An isoleucine on one of the target's helices sits in the middle of this site, with charged residues nearby and a stretch of β-strand off to one side. The target is a polymerase beta nucleotidyltransferase domain-containing protein from Chloroflexota, and the binder is a nanobody. All structures and binding effects here are computed, not measured.

Target sequence: MQRMSQSSFEQELGHTLEGVRRYHPLRVILFGSFARGDYHAASDVDLVIIKDTDRPFVERIGDVPALCNYAIPLEPLVYTPQEIEQMILRNNPFIEQVLREGKVIYES

Starting nanobody: QVQLVESGGGLVRTGGSLRLSCAASGSTSSIDIAKWYRQAPGLQREWIATISVEGNINYASSVEGRFTGSRENEETVYLYLNNLEPEDTAVYYCEVYFEAYLAFYWGQGTQVTVSS

The two are predicted to dock like this:
Amino acid sequence: MQRMSQSSFEQELGHTLEGVRRYHPLRVILFGSFARGDYHAASDVDLVIIKDTDRPFVERIGDVPALCNYAIPLEPLVYTPQEIEQMILRNNPFIEQVLREGKVIYES
Amino acid sequence: QVQLVESGGGLVRTGGSLRLSCAASGSTSSIDIAKWYRQAPGLQREWIATISVEGNINYASSVEGRFTGSRENEETVYLYLNNLEPEDTAVYYCEVYFEAYLAFYWGQGTQVTVSS
Repeated sequence: MQRMSQSSFEQELGHTLEGVRRYHPLRVILFGSFARGDYHAASDVDLVIIKDTDRPFVERIGDVPALCNYAIPLEPLVYTPQEIEQMILRNNPFIEQVLREGKVIYES
Repeated sequence: QVQLVESGGGLVRTGGSLRLSCAASGSTSSIDIAKWYRQAPGLQREWIATISVEGNINYASSVEGRFTGSRENEETVYLYLNNLEPEDTAVYYCEVYFEAYLAFYWGQGTQVTVSS
């Protein structure tokens, strides 16, 4: 079994947060394998970002990586507060699990 | 600190009714979404109703037509349980979402026991 070390993960997260702060989000939530300490799943999107923005959802995928100074793949999911509310109203299992079990790693 | 308190549970006979209450305290913001769940012993927690800020309400099929949600005010919601059956016996929980905090808050639950 291959695992990224905790210190290597914390370094990568620190670099990600530097870029994320320049994005000025309302909240950033670490979810999934990274939140559980399973660093082997680093290729999947494990960040959910809540941000006030008028940009269409599919265009947001590039906004955070453009502000980051690191080489690892990062495809965070970015939602507006209104989109989060609508997903909760529809019992969206992904967003509800993120909000209940995710680790908040940044809040404005 | 926001705290949620469910109340209104109790012992009731089959066919009876109860009104459950979920009240938030310590918040300067309104509840944006309230959800009701229940959990019977040995079973997984079951979603039963969602109440939006606009007053729209969705129900699980297991309780539709028997349970009615309502919003009393910015800090309190109700769940009316009608035509209760022994299978409705459970601890009932309220979970609320505050957009101002971008977070869920969860109460301790209130016990509903339906005797035959």

Numbering runs sequentially along each chain, without an antibody scheme. The isoleucine is target Ile88, which the nanobody meets with CDR1 and CDR3. Each round tests a mutation in the incumbent, the best design so far.

## Round 1: Ser52→Phe

The Ser52→Phe variant shows far poorer predicted binding. The CDR2 serine only grazes target Leu89, and with phenylalanine there is no reliable pose. The ring probably needs more room than this spot offers.

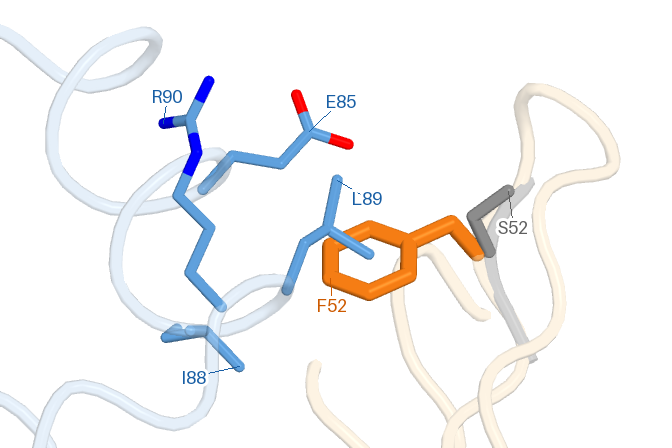
Ser52→Phe overlaid on the earlier pose near target Ile88 and Leu89, with the old side chain gray, the new one orange and target residues blue. Only one of the repeated predictions is pictured each time, with dashes for its possible hydrogen bonds; some don't hold up in repeat predictions, and the text doesn't count them.

## Round 2: Glu95→Gln

Against the incumbent, Glu95→Gln likely loses heavily on binding. This CDR3 glutamate lies against target Arg100 and forms a salt bridge with it. Glutamine is similar in size but neutral, so the missing charge probably explains why the variant finds no convincing pose.

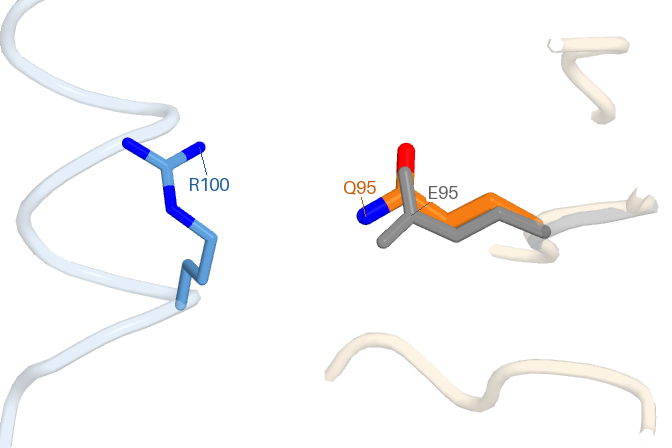
Glu95→Gln beside target Arg100.

## Round 3: Tyr97→Ile

Tyr97→Ile is predicted to render the binder far less potent at binding the target. The CDR3 tyrosine rests on target Ile84 and Ile88, while the variant cannot be placed with confidence. Isoleucine is hydrophobic, but presumably lacks the ring's reach and flat face.

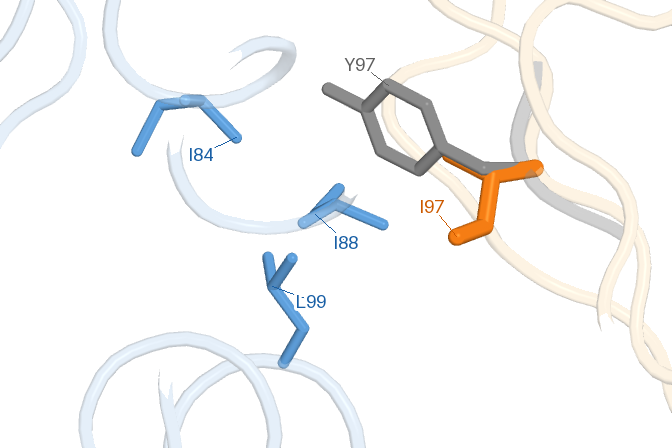
Tyr97→Ile overlaid on the earlier pose, with target Ile84, Ile88 and Leu99.

## Round 4: Tyr101→Phe

The Tyr101→Phe variant shows essentially unchanged predicted binding. Either residue hydrogen-bonds to target Arg27 through the CDR3 backbone, so the hydroxyl looks dispensable. Neighbouring Leu102 loses contact with target Leu26 at no evident cost, and the starting design stays.

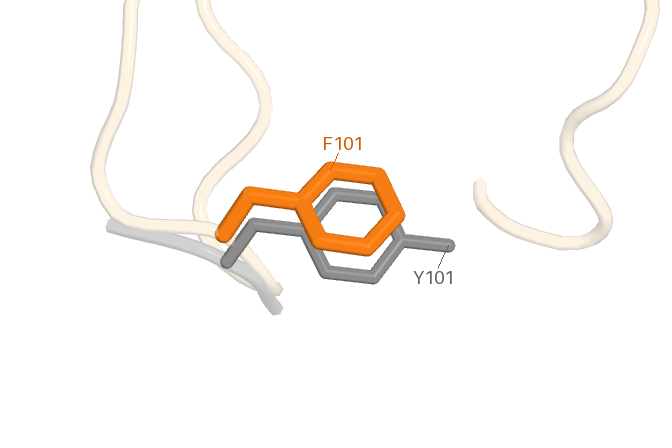
Tyr101→Phe, with no target residue near enough to draw.

## Round 5: Tyr101→Lys

Against the incumbent, Tyr101→Lys likely wins on binding, and it is carried forward. The backbone bond to target Arg27 persists, while binder Phe104 slips off target Arg100. These contacts don't explain the gain, though lysine may suit a solvent-facing position better than a ring does.

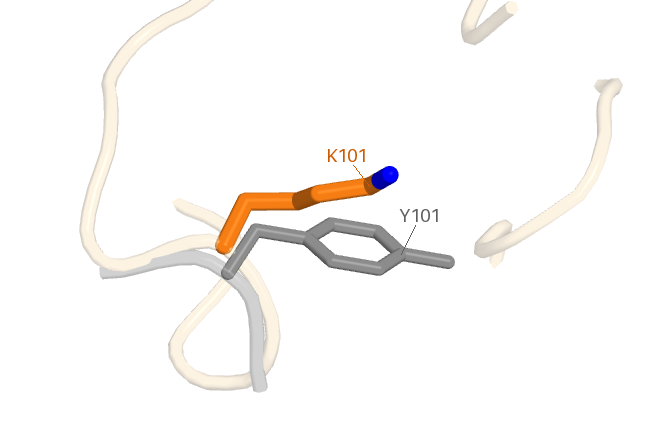
Tyr101→Lys, with no target residue close enough to appear.

## Round 6: Lys35→Thr

Lys35→Thr renders the binder much less potent in the prediction. This CDR1 lysine lies along target Ile88, hydrogen-bonds to its backbone and to Asn91, and forms a salt bridge with Glu96. Short, neutral threonine probably cannot sustain that network, and no dependable pose emerges.

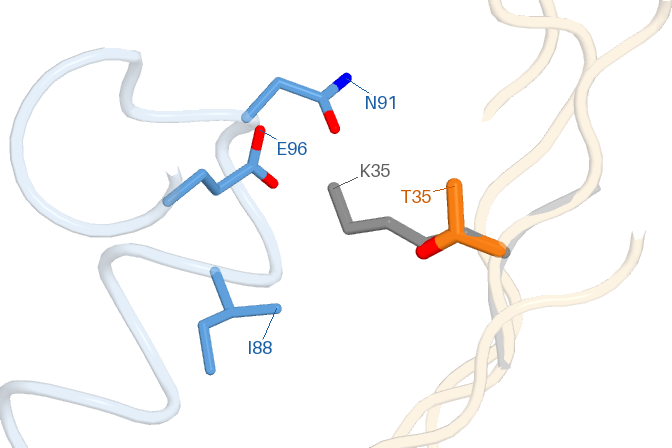
Lys35→Thr overlaid on the earlier pose, with target Ile88, Asn91 and Glu96.

## Round 7: Lys35→Asp

The Lys35→Asp variant shows far poorer computed binding. Again there is no trustworthy pose. Aspartate would bring a negative charge toward target Glu96, but since threonine also fails, losing lysine's length and positive charge may be explanation enough.

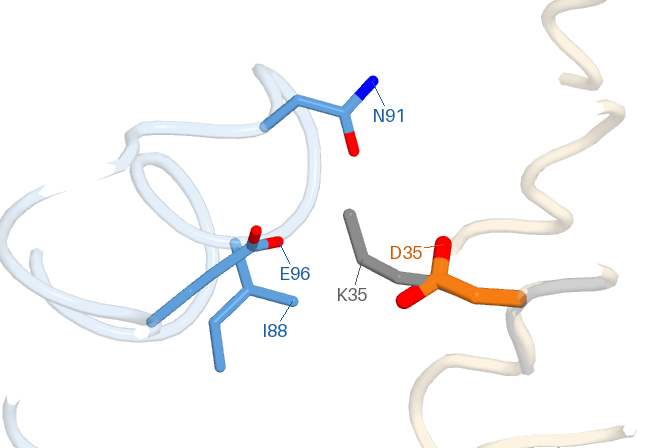
Lys35→Asp overlaid on the earlier pose, with target Ile88, Asn91 and Glu96.

## Round 8: Ala103→Leu

Against the incumbent, Ala103→Leu likely loses on binding. The CDR3 alanine brushes target Arg27, and leucine adds only a glancing contact with target Val104. The extra bulk buys no real packing, but the contacts leave the loss itself unexplained.

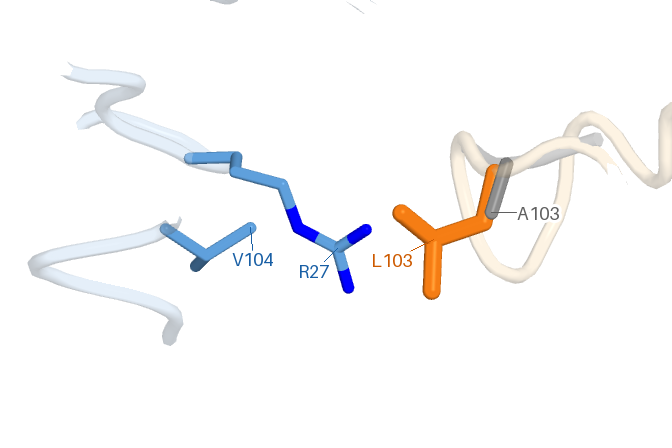
Ala103→Leu near target Arg27 and Val104.

## Round 9: Thr50→Tyr

Thr50→Tyr is expected to render the binder far less potent. The CDR2 threonine sits at the edge of contact with target Leu89 and Asn91, and tyrosine yields no credible pose. A light contact need not mean there is space to fill.

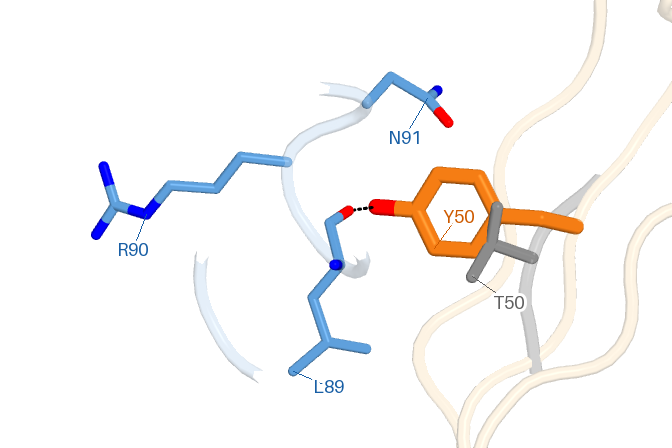
Thr50→Tyr beside target Leu89, Arg90 and Asn91.

## Round 10: Lys101→Pro

The Lys101→Pro variant shows much poorer modelled binding. Tyrosine, phenylalanine and lysine all keep the backbone bond to target Arg27, whereas proline leaves the pose uncertain. Proline has no amide hydrogen and restricts the backbone, either of which could disrupt this part of CDR3.

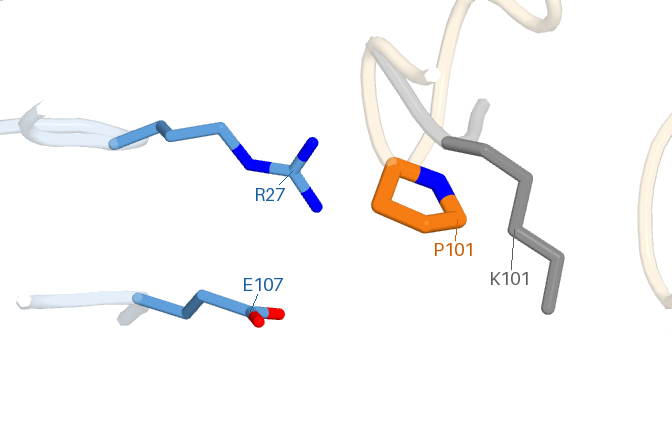
Lys101→Pro near target Arg27 and Glu107.

## Round 11: Glu99→Phe

Against the incumbent, Glu99→Phe likely ties on binding, and it is not kept. The CDR3 glutamate sits near the like-charged target Glu85. Phenylalanine removes that pairing and rests on target Pro81, but apparently this is not enough for a net gain.

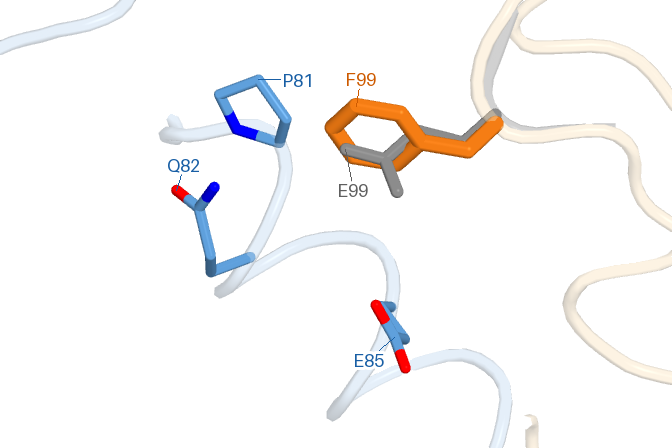
Glu99→Phe with target Pro81, Gln82 and Glu85.

## Round 12: Ser52→Gly

Ser52→Gly leaves the binder neither more nor less potent in the prediction. Glycine skims target Leu89 just as serine does, and serine stays. Alongside the phenylalanine result, this suggests that being small matters more here than having a hydroxyl.

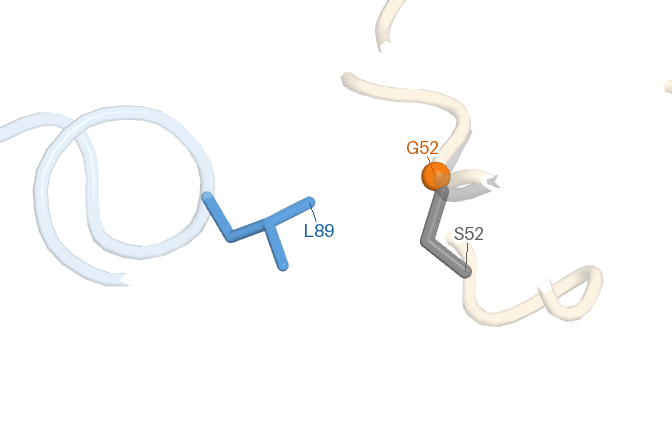
Ser52→Gly next to target Leu89.

## Round 13: Asn58→Trp

The Asn58→Trp variant shows about the same predicted binding. Both side chains make only marginal contact with target Leu89 from CDR2. The position seems peripheral enough to accept a large ring without using it, and asparagine remains.

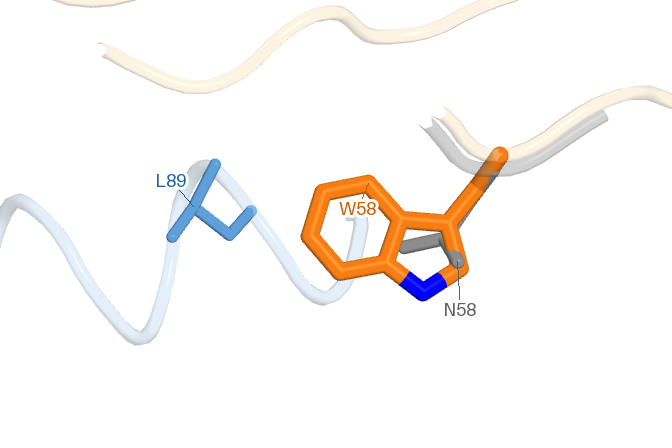
Asn58→Trp near target Leu89.

## Round 14: Thr50→Trp

Against the incumbent, Thr50→Trp likely loses on binding by a wide margin. Threonine's light touch on target Leu89 and Asn91 gives way to an unreliable pose, as with tyrosine. Both results point to crowding at this position.

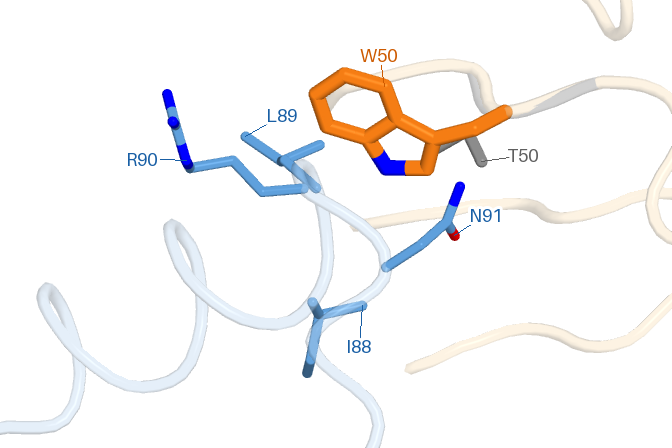
Thr50→Trp overlaid on the earlier pose, with target Ile88, Leu89, Arg90 and Asn91.

## Round 15: Leu102→Tyr

Leu102→Tyr is predicted to render the binder more potent, and the variant becomes the incumbent. Both residues lie against Arg27 and Ile50 on the target's strands. This position's backbone bond to Arg27 disappears, and binder Glu54 comes near the like-charged target Glu85. The ring may cover the arginine and isoleucine well enough to outweigh both changes.

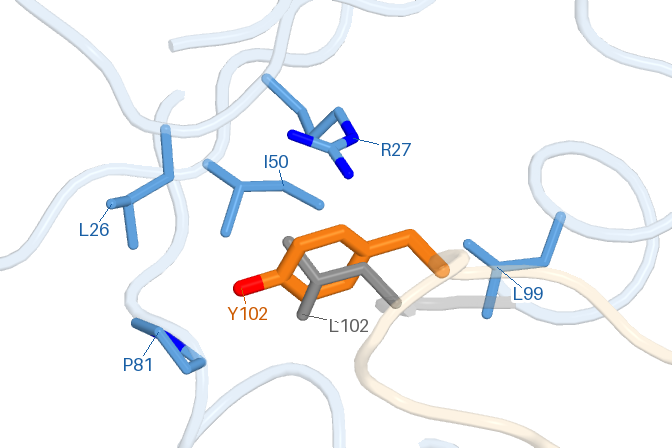
Leu102→Tyr among target Leu26, Arg27, Ile50, Pro81 and Leu99.

## Round 16: Glu99→Arg

The Glu99→Arg variant shows better predicted binding and takes over as incumbent. Where glutamate faced a like charge, arginine lies against target Glu85 and forms a salt bridge. Binder Tyr97 also gains contact with Glu85, while binder Glu54 is no longer close to it. Since neutral phenylalanine only tied, the opposite charge is probably what helps.

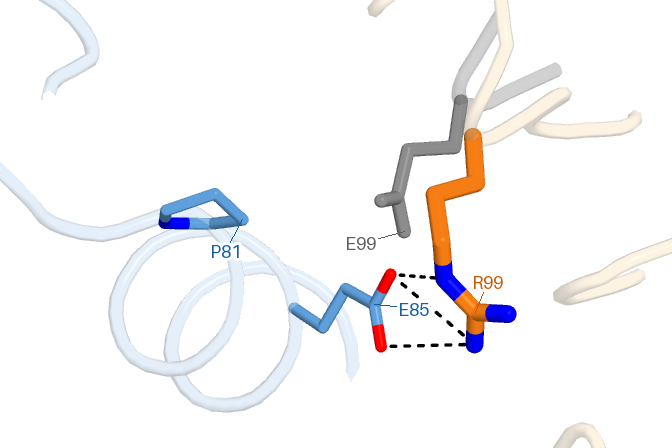
Glu99→Arg with target Pro81 and Glu85.

## Round 17: Tyr97→Trp

Against the incumbent, Tyr97→Trp likely loses on binding. Tyrosine now rests on target Glu85, Ile88 and Leu99. Tryptophan keeps these, reaches Ile84 and hydrogen-bonds to Glu85, but binder Lys35 ends up near the like-charged target Arg100. With isoleucine also losing, the position seems to need a particular fit that extra contacts cannot replace.

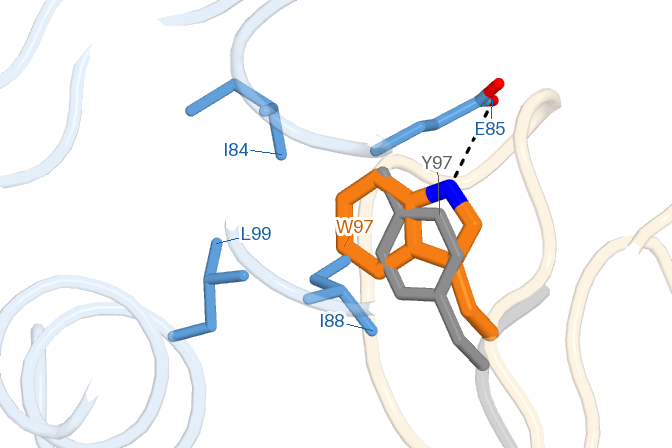
Tyr97→Trp against target Ile84, Glu85, Ile88 and Leu99.

## Round 18: Phe104→Met

Phe104→Met renders the binder more potent in the prediction, and it is kept. The CDR3 phenylalanine touches target Ile88, Glu96, Leu99 and, in this incumbent, Arg100. Methionine gives up Arg100 but keeps the rest and adds a backbone-to-backbone hydrogen bond with Leu99.

Elsewhere, binder Tyr97 reaches target Ile84, the backbone of binder Ala100 bonds to target Arg27, and binder Arg99 keeps its salt bridge but no longer packs against target Glu85. A flexible side chain may let CDR3 settle more comfortably.

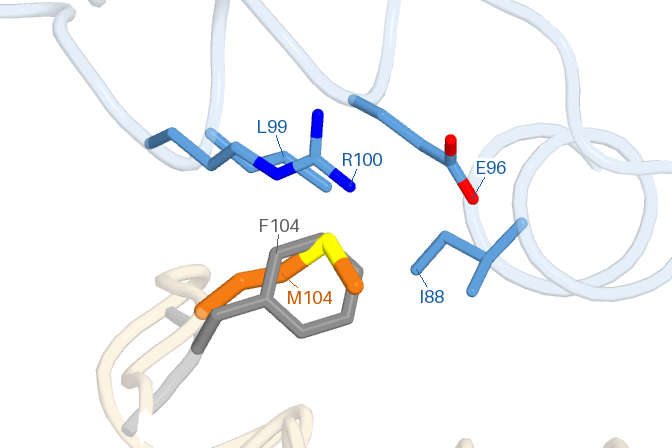
Phe104→Met with target Ile88, Glu96, Leu99 and Arg100.

## What this target wants

The best design combines Tyr101→Lys, Leu102→Tyr, Glu99→Arg and Phe104→Met, all in CDR3. It has a confidently modelled interface and is predicted to bind far better than the starting nanobody.

Final nanobody: QVQLVESGGGLVRTGGSLRLSCAASGSTSSIDIAKWYRQAPGLQREWIATISVEGNINYASSVEGRFTGSRENEETVYLYLNNLEPEDTAVYYCEVYFRAKYAMYWGQGTQVTVSS

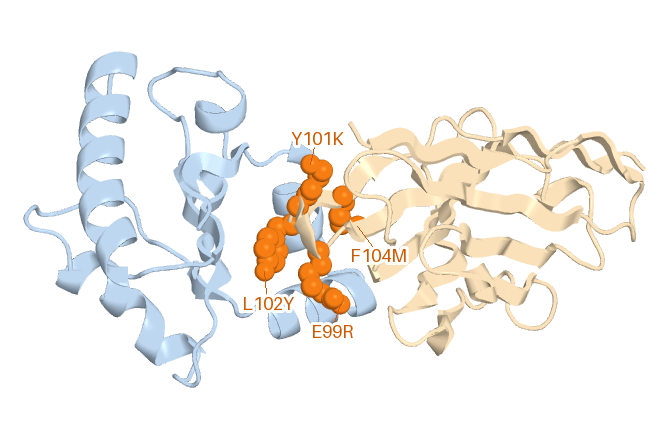
The final complex, with the target pale blue, the binder pale orange and the mutated side chains as orange spheres.

The predictions favor hydrophobic cover over target Ile88 and its neighbours, with tyrosine at binder position 97 and methionine at 104, plus tyrosine at 102 against the target's strands. Binder Ile33, Tyr37 and Trp47 also make contact but are untested.

Around that core, they favor complementary charges: binder Lys35 for target Glu96, binder Glu95 for target Arg100, and binder Arg99 for target Glu85. Lysine does best of the residues tried at binder position 101, where the backbone bonds to target Arg27.

They argue against shortening or neutralizing the binder's Lys35, removing the charge of Glu95, or replacing Tyr97 with isoleucine or tryptophan. They also disfavor proline at 101, leucine at 103, and large rings at 50 and 52, where small side chains appear to fit best.